Editing an antibody Fv against cytochrome c6

The target is cytochrome c6 from Euglena gracilis, a small photosynthetic electron carrier.

Target sequence: GGADVFADNCSTCHVNGGNVISAGKVLSKTAIEEYLDGGYTKEAIEYQVRNGKGPMPAWEGVLSEDEIVAVTDYVYTQAGGAWANVS

Starting Fv: VH: QVQLVQSGAEVKKPGSSVKVSCKASGYTFTDYYMNWVRQAPGQGLEYLGIISPDGSLDNYNEKFKGRVTITADKSTSTAYMELSSLRSEDTAVYYCARPDGDADEPFNFNFVWGQGTMVTVSS VL: DVVMTQSPLSLPVTLGQPASISCRSSQSLVLAGGYNFLYWFQQRPGQSPRRLIYQASNRSSGVPDRFSGSGSGTDFTLKISRVEAEDVGVYYCMQLRKAPYTFGQGTKLEIK

Computed backbone of the complex, before any changes:
Amino acid sequence: GGADVFADNCSTCHVNGGNVISAGKVLSKTAIEEYLDGGYTKEAIEYQVRNGKGPMPAWEGVLSEDEIVAVTDYVYTQAGGAWANVS
Amino acid sequence: QVQLVQSGAEVKKPGSSVKVSCKASGYTFTDYYMNWVRQAPGQGLEYLGIISPDGSLDNYNEKFKGRVTITADKSTSTAYMELSSLRSEDTAVYYCARPDGDADEPFNFNFVWGQGTMVTVSS
Amino acid sequence: DVVMTQSPLSLPVTLGQPASISCRSSQSLVLAGGYNFLYWFQQRPGQSPRRLIYQASNRSSGVPDRFSGSGSGTDFTLKISRVEAEDVGVYYCMQLRKAPYTFGQGTKLEIK
């Protein structure tokens, strides 16, 4: 599921919903609302996962469609929950 | 220019604790996590852990869990590493390190390093 | 933990001759998309480490082109095509694939 996709691919940089490159671009709801063009929405998160940005690579064509959807849903849920206070 | 200035050398007895400071300047402290690494004399580098600038997120090397505490004080732009129950094998140079990779390129990880703090543990 | 193993640990080299350092990981350092989370650092005597190579094969800005990195998965190599006097120091590979991040033991390069 989404948690496994995240653990295998995303947690290299996003340890516990953080960001080892840039503290301002962590995976909390508040941070995502600020730095993603579409804000805190599944659509905006999915777009970023597919297309990447700067130090984050594009995952389109690398992860399957099901994996992209699953990890997007996972990040959305965690950002509003367990990671809401990550900074 | 980015600088990480660490506290001076320490000589400690086994069983005691040491707290090394790392004062940051030349950047916005809250924009970057702080990493800690050590190097025993004639030995390789060993990663200790990482902390967010407000102390809200940390991740330690499991080898040191229970003995290492990494903290940060954003009001003074200073990170700290404390190692307790010191042993002779903890004798090492301790470094703080801030990420310094090219933000426009995937996974261009790099570091700005402090000057190092020698901690000597002897009876 | 990912164990990083370097070979050789001591590398005496004649000026102007090539040098080669091997680094092997206990787990694959490949992320989907072909990224290899293997980084090479140089530590000159009395100095903090300096990054030479990122993502296994990309040379850092300001690093001479006599340095090159290669390899994928679990087996990686740093090469110096013609060793110069300023290359003396200890060379480390580092993996950033999986926390805790880990280093190889180091390879001490000396001029013989």

The site combines a helical stretch (D8, N9, S11, T12, C13) with loops around V15 to A23, P55 to L63 and the terminal N85 to S87. Numbering is sequential along each chain. Binder residues are marked VH or VL, and unmarked residues belong to the target. Nothing here is measured in a lab: every structure is predicted, and every outcome is judged from the computed interface.

1. The starting Fv, which has no reliable placement on the target, is the first working design. The edit is VL R97K in CDR-L3. The calculation rates both versions equally poorly, so arginine stays. Exchanging one positive side chain for another leaves the complex just as uncertain.

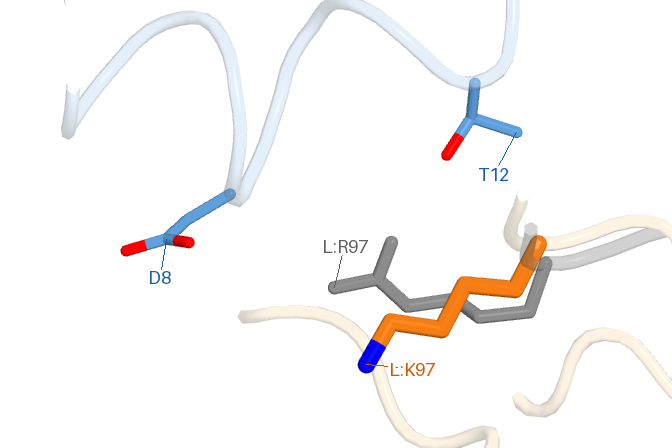
VL R97K near D8 and T12, with the old side chain gray, the new one orange and target residues blue. In every panel, a dashed line is a polar contact in that particular model; the text counts only contacts that most of the models share.

2. VH D54S + VH A103E changes CDR-H2 and CDR-H3, where no contacts can yet be assigned. The pair is favored by the calculation and becomes the working design. The Fv now adopts a defined position, with VH S54 hydrogen-bonding to S87 and VH E103 grazing P55. Removing a negative charge near the end of the target chain may help, but neither edit is tested alone.

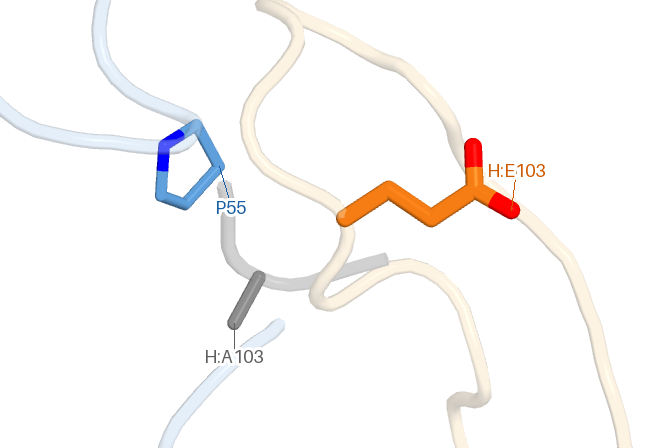
VH A103E beside P55.

3. VH S54Q lengthens the residue that hydrogen-bonds to S87. Predicted affinity is essentially unchanged, and serine is kept. Glutamine rests against S87, VL K98 gains a salt bridge with D8 and VL A99 meets V15, while VH Y33 loses its hydrogen bond to the N19 backbone. The gains and losses may cancel.

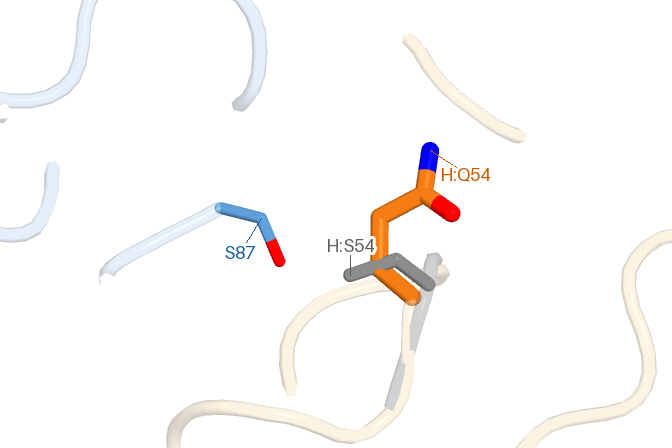
VH S54Q beside S87.

4. VH L57T + VH F107M replaces a CDR-H2 leucine with no lasting contact and a CDR-H3 phenylalanine lying against C13 and P57. The edits are expected to enhance affinity, and both carry forward. VH M107 keeps that packing and adds a main-chain hydrogen bond with P55, while the VL L96 backbone bonds to T12. VH T57 still has no steady partner, though that does not rule out its contribution.

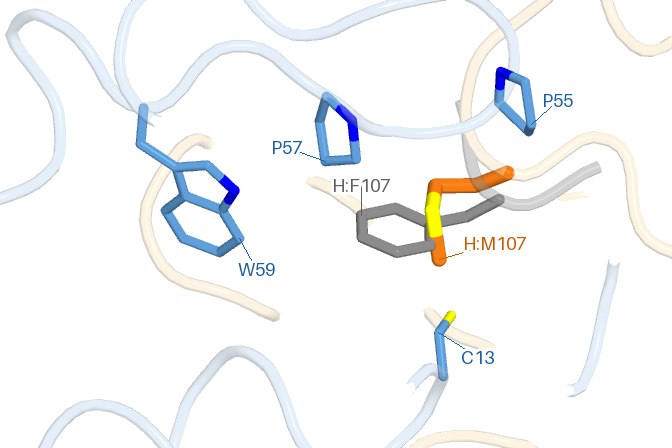
VH F107M with C13, P55, P57 and W59.

5. In CDR-H3, VH E103N + VH P106N alters a glutamate that brushes G54 and P55 and a proline that sits on P57. The calculation is indifferent, so the working design stands. VH N103 loses touch with the target, and VH N106 only skims P55. New contacts, including a salt bridge from VH D104 to K25, may offset losses that include both hydrogen bonds gained in trial 4.

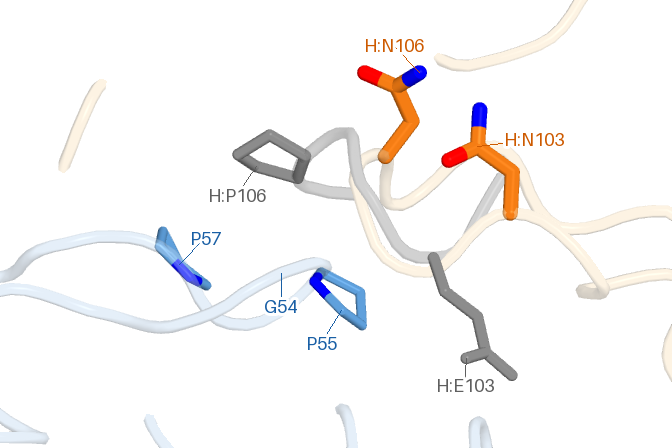
VH E103N + VH P106N with G54, P55 and P57.

6. VH D31Y + VH Y33W enlarges two CDR-H1 residues that meet A23, the first through a main-chain hydrogen bond and the second through packing. The pair is strongly disfavored by the calculation and is dropped. The Fv can no longer be placed reliably. The larger rings may crowd the loop around A23, though either edit could be responsible.

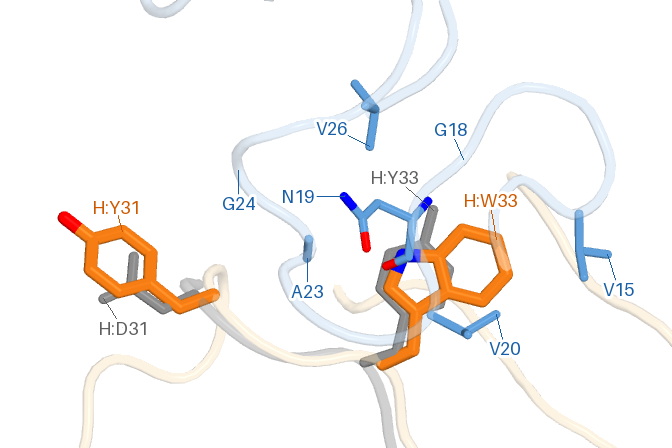
VH D31Y + VH Y33W with V15, G18, N19, V20, A23, G24 and V26.

7. VH D31M + VL Y101H changes the same aspartate beside A23 and a CDR-L3 tyrosine that hydrogen-bonds to the T12 backbone. This combination is expected to reduce affinity sharply and is set aside. No dependable complex emerges. Histidine may be too short to reach T12, but VH D31 is replaced in both this trial and the previous one, so its loss may also matter.

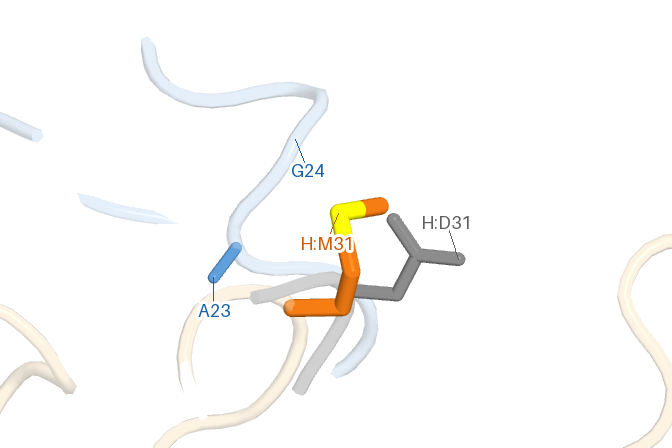
VH D31M beside A23 and G24.

8. VH P106L + VL A32F puts larger side chains where the proline meets P57 and the CDR-L1 alanine meets V62. The calculation disfavors the pair, and neither edit is kept. With the placement now uncertain, no contacts explain the result, although crowding is plausible.

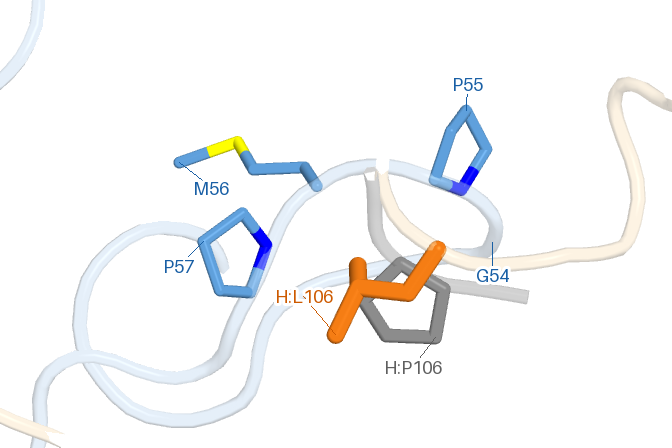
VH P106L with G54, P55, M56 and P57.

9. VH E103G + VL L31S trims the glutamate near G54 and P55 and a CDR-L1 leucine packed against N9 and W59. Affinity is expected to fall, so the working design is retained. VH G103 keeps the same faint contacts, but VL S31 has no steady partner and VH M107 leaves P57. Lost nonpolar cover over W59 is a likely cause, though glycine could also loosen CDR-H3.

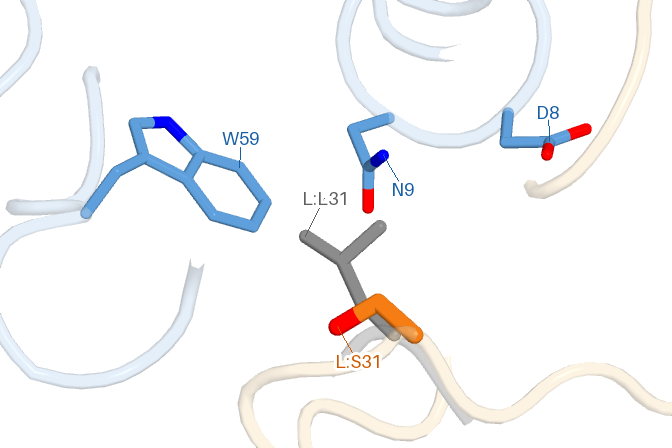
VL L31S with D8, N9 and W59.

10. VH T57V swaps a hydroxyl for a methyl group on a residue with no lasting target contact. Favored by the calculation, it enters the working design. Valine packs against V86. Because threonine and valine are nearly the same shape, the gain probably reflects a better match to a nonpolar neighbor.

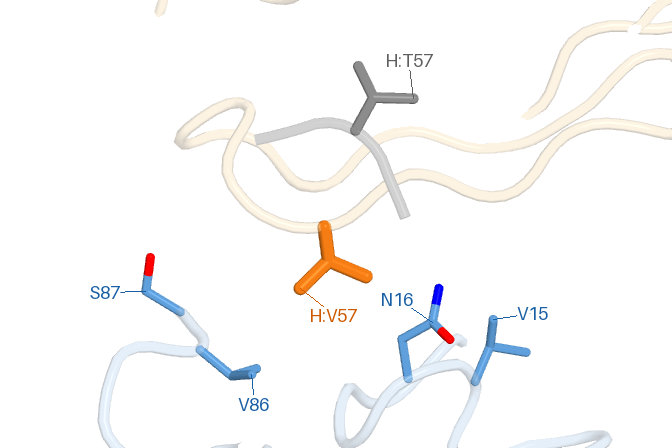
VH T57V with V15, N16, V86 and S87.

11. VH N59M + VH P99F + VH E103M replaces a CDR-H2 asparagine resting on V15, a CDR-H3 proline grazing V20 and I21, and the glutamate near G54 and P55. The computed effect is neutral, and the edits are left behind. VH M59 stays on V15, VH F99 presses on V20, and VH M103 covers I21 and P55. However, the backbone hydrogen bonds from VH M107 to P55 and VL L96 to T12 disappear, perhaps canceling the extra packing.

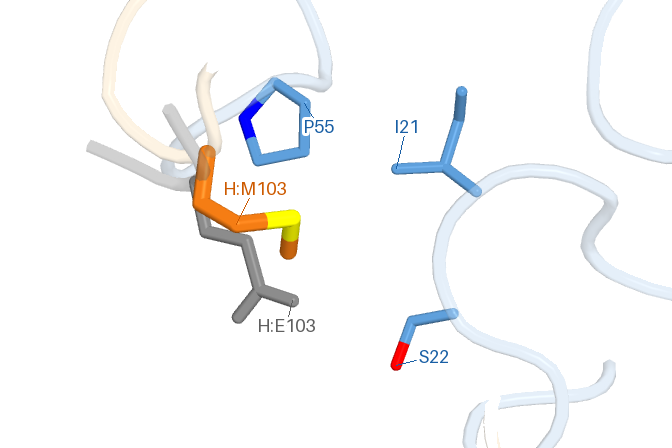
VH E103M with I21, S22 and P55.

12. VH M107N changes the residue that lies against C13 and P57 and shares a main-chain hydrogen bond with P55. A large reduction in affinity is expected, so methionine stays. This edit alone costs the Fv its defined placement. A short, polar amide probably cannot fill the nonpolar patch that both methionine and phenylalanine occupy.

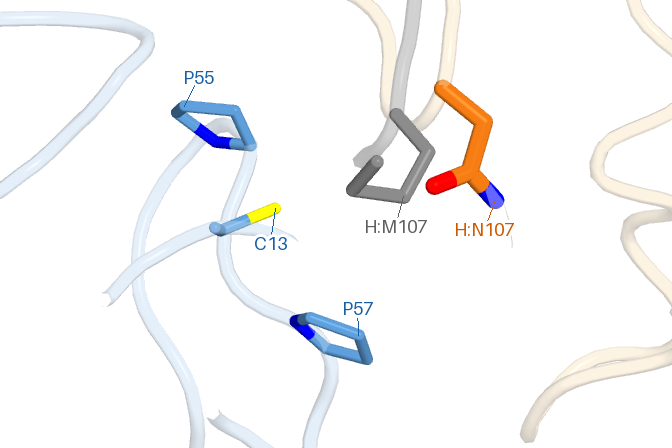
VH M107N with C13, P55 and P57.

13. VH D58T + VL G33N + VL R97K spans CDR-H2, CDR-L1 and CDR-L3. The aspartate's backbone bonds to N16, the glycine brushes V62, and the arginine bonds to the D8 backbone and, through its own backbone, to T12. The calculation favors the set, and all three carry forward. VH T58 and VL N33 keep the earlier contacts, while VL K97 merely grazes T12. These contacts do not explain the gain, and no single edit can be credited.

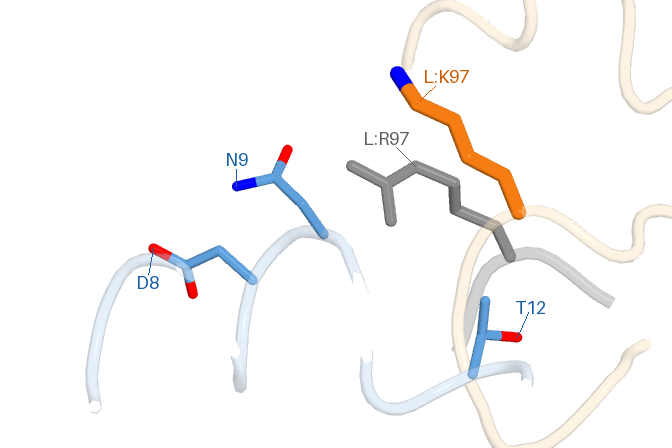
VL R97K with D8, N9 and T12.

14. VH Y33H + VH E103M replaces a tyrosine that bonds to the N19 backbone and lies across N19, V20 and A23, plus the glutamate now skimming I21, S22 and P55. The calculation heavily disfavors the pair, which is discarded. No reliable complex remains. Since VH E103M is tolerated alongside other edits in trial 11, suspicion falls on the loss of tyrosine's reach and broad ring, though this trial does not isolate it.

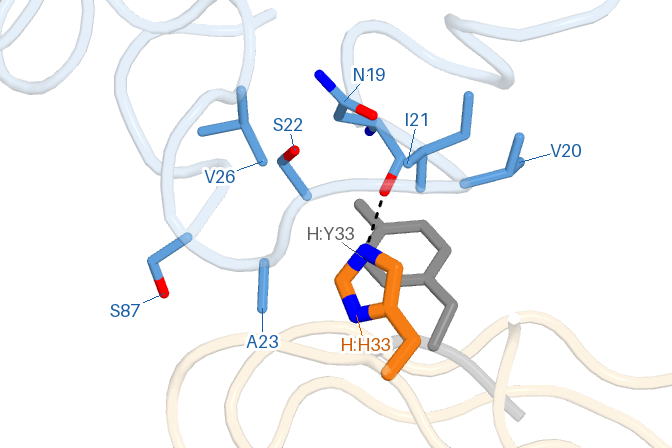
VH Y33H with N19, V20, I21, S22, A23, V26 and S87.

15. VH M107F restores the starting residue where methionine now packs only against P57. It is expected to enhance affinity and joins the working design. Phenylalanine reaches both C13 and P57, and VH E103 gains a hydrogen bond to S22. The rigid ring seems to span this patch better here, a reminder that the paired result in trial 4 does not establish methionine as the better residue.

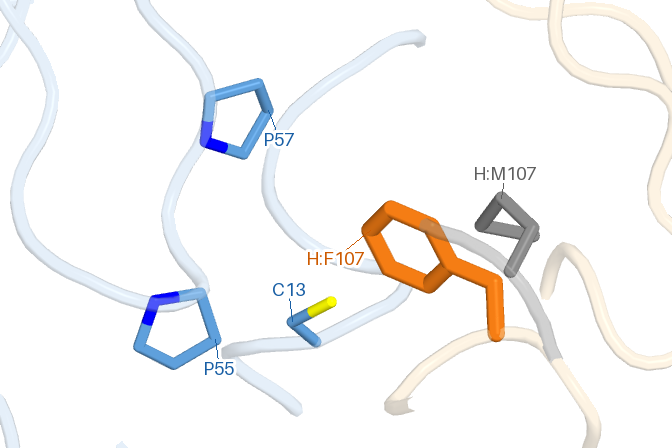
VH M107F with C13, P55 and P57, the old binder superimposed on the new pose.

16. VL F37I changes a CDR-L1 ring that leans on T12. The edit is favored by the calculation and is adopted. Isoleucine hardly reaches T12, but VH F107 and VH F109 now pack there, and VL N33 settles against V62. The smaller residue may make room for CDR-H3, outweighing the loss of the VH E103 bond to S22 and of VH P106 packing against I21 and P55.

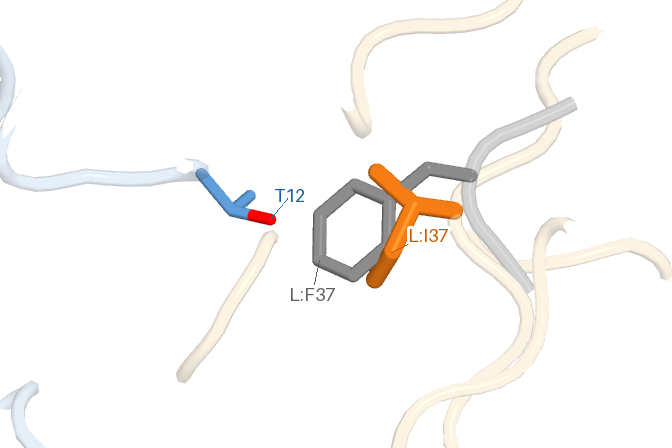
VL F37I beside T12.

17. VH S54T + VH S56Q + VH P106V replaces two CDR-H2 serines, each hydrogen-bonded to both the backbone and side chain of S87, and the proline that lightly touches P55. Together they are expected to reduce affinity, and none is kept. VH T54 retains only the bond to the backbone, and VH Q56 simply rests on S87. VH V106 packs against P55, but VH F107 leaves C13 and VH V57 leaves V15. Small hydroxyl side chains may fit the chain end best, although the proline edit could share the cost.

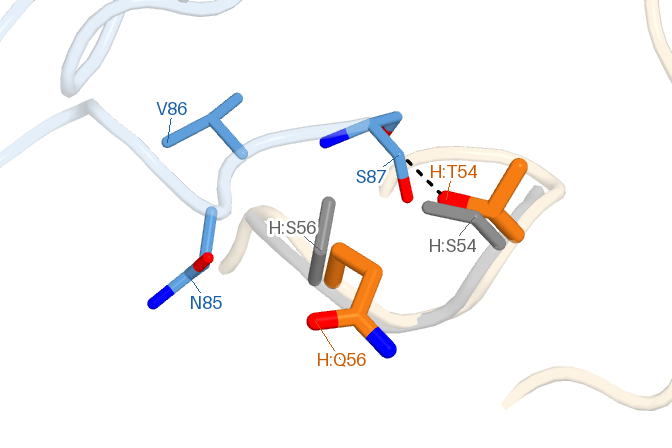
VH S54T + VH S56Q with N85, V86 and S87.

18. VL L31T shortens the leucine lying against W59. The calculation strongly disfavors it, and leucine remains. Threonine scarcely reaches W59, the VL A32 backbone loses its bond to N9, and VL K97 comes off D8. New VH contacts with V15, V20 and P55 do not compensate. Consistent with trial 9, a small polar residue seems unable to hold CDR-L1 against the tryptophan.

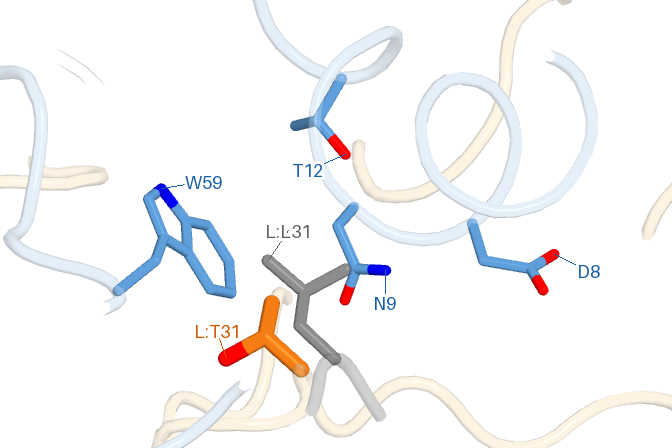
VL L31T with D8, N9, T12 and W59.

The best design overall is the working design from trial 16. It carries VH D54S + VH L57V + VH D58T + VH A103E + VL G33N + VL F37I + VL R97K, has a confidently predicted interface, and is strongly favored over the start.

Final Fv: VH: QVQLVQSGAEVKKPGSSVKVSCKASGYTFTDYYMNWVRQAPGQGLEYLGIISPSGSVTNYNEKFKGRVTITADKSTSTAYMELSSLRSEDTAVYYCARPDGDEDEPFNFNFVWGQGTMVTVSS VL: DVVMTQSPLSLPVTLGQPASISCRSSQSLVLANGYNILYWFQQRPGQSPRRLIYQASNRSSGVPDRFSGSGSGTDFTLKISRVEAEDVGVYYCMQLKKAPYTFGQGTKLEIK

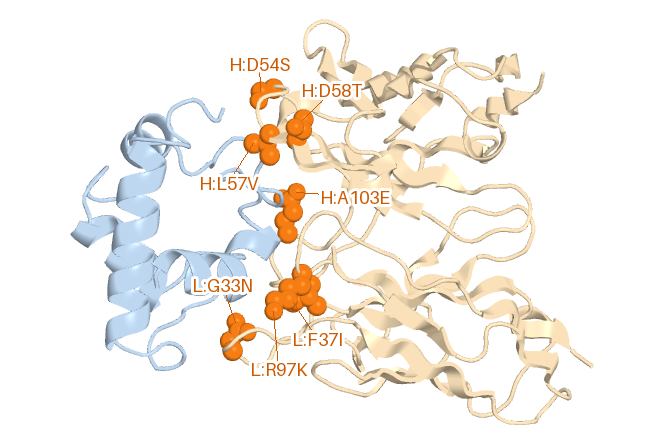
The whole final complex, with the target pale blue, the binder pale orange and side chains that differ from the start as orange spheres.

The predictions favor sizable nonpolar side chains at two anchors: leucine at VL 31 against W59, and phenylalanine at VH 107 against T12, C13 and P57. Single edits also support valine over threonine at VH 57, near V15 and V86, and isoleucine over phenylalanine at VL 37, which appears to let VH F107 and VH F109 reach T12.

Around this core, the favored design uses VH Y33 to cover N19, V20 and A23, and serines at VH 54 and VH 56 to hydrogen-bond with S87, although the evidence for these comes from combined edits and glutamine is tolerated at VH 54. The backbones of VH T58, VL A32 and VL K97 add bonds to N16, N9 and T12, respectively.

The predictions argue most clearly against short polar residues at either anchor. They also suggest caution in replacing VH D31, VH Y33 or VL Y101, or in enlarging VH P106 and VL A32 together. Extra packing that comes at the expense of existing hydrogen bonds brings no computed benefit in trials 11 and 17.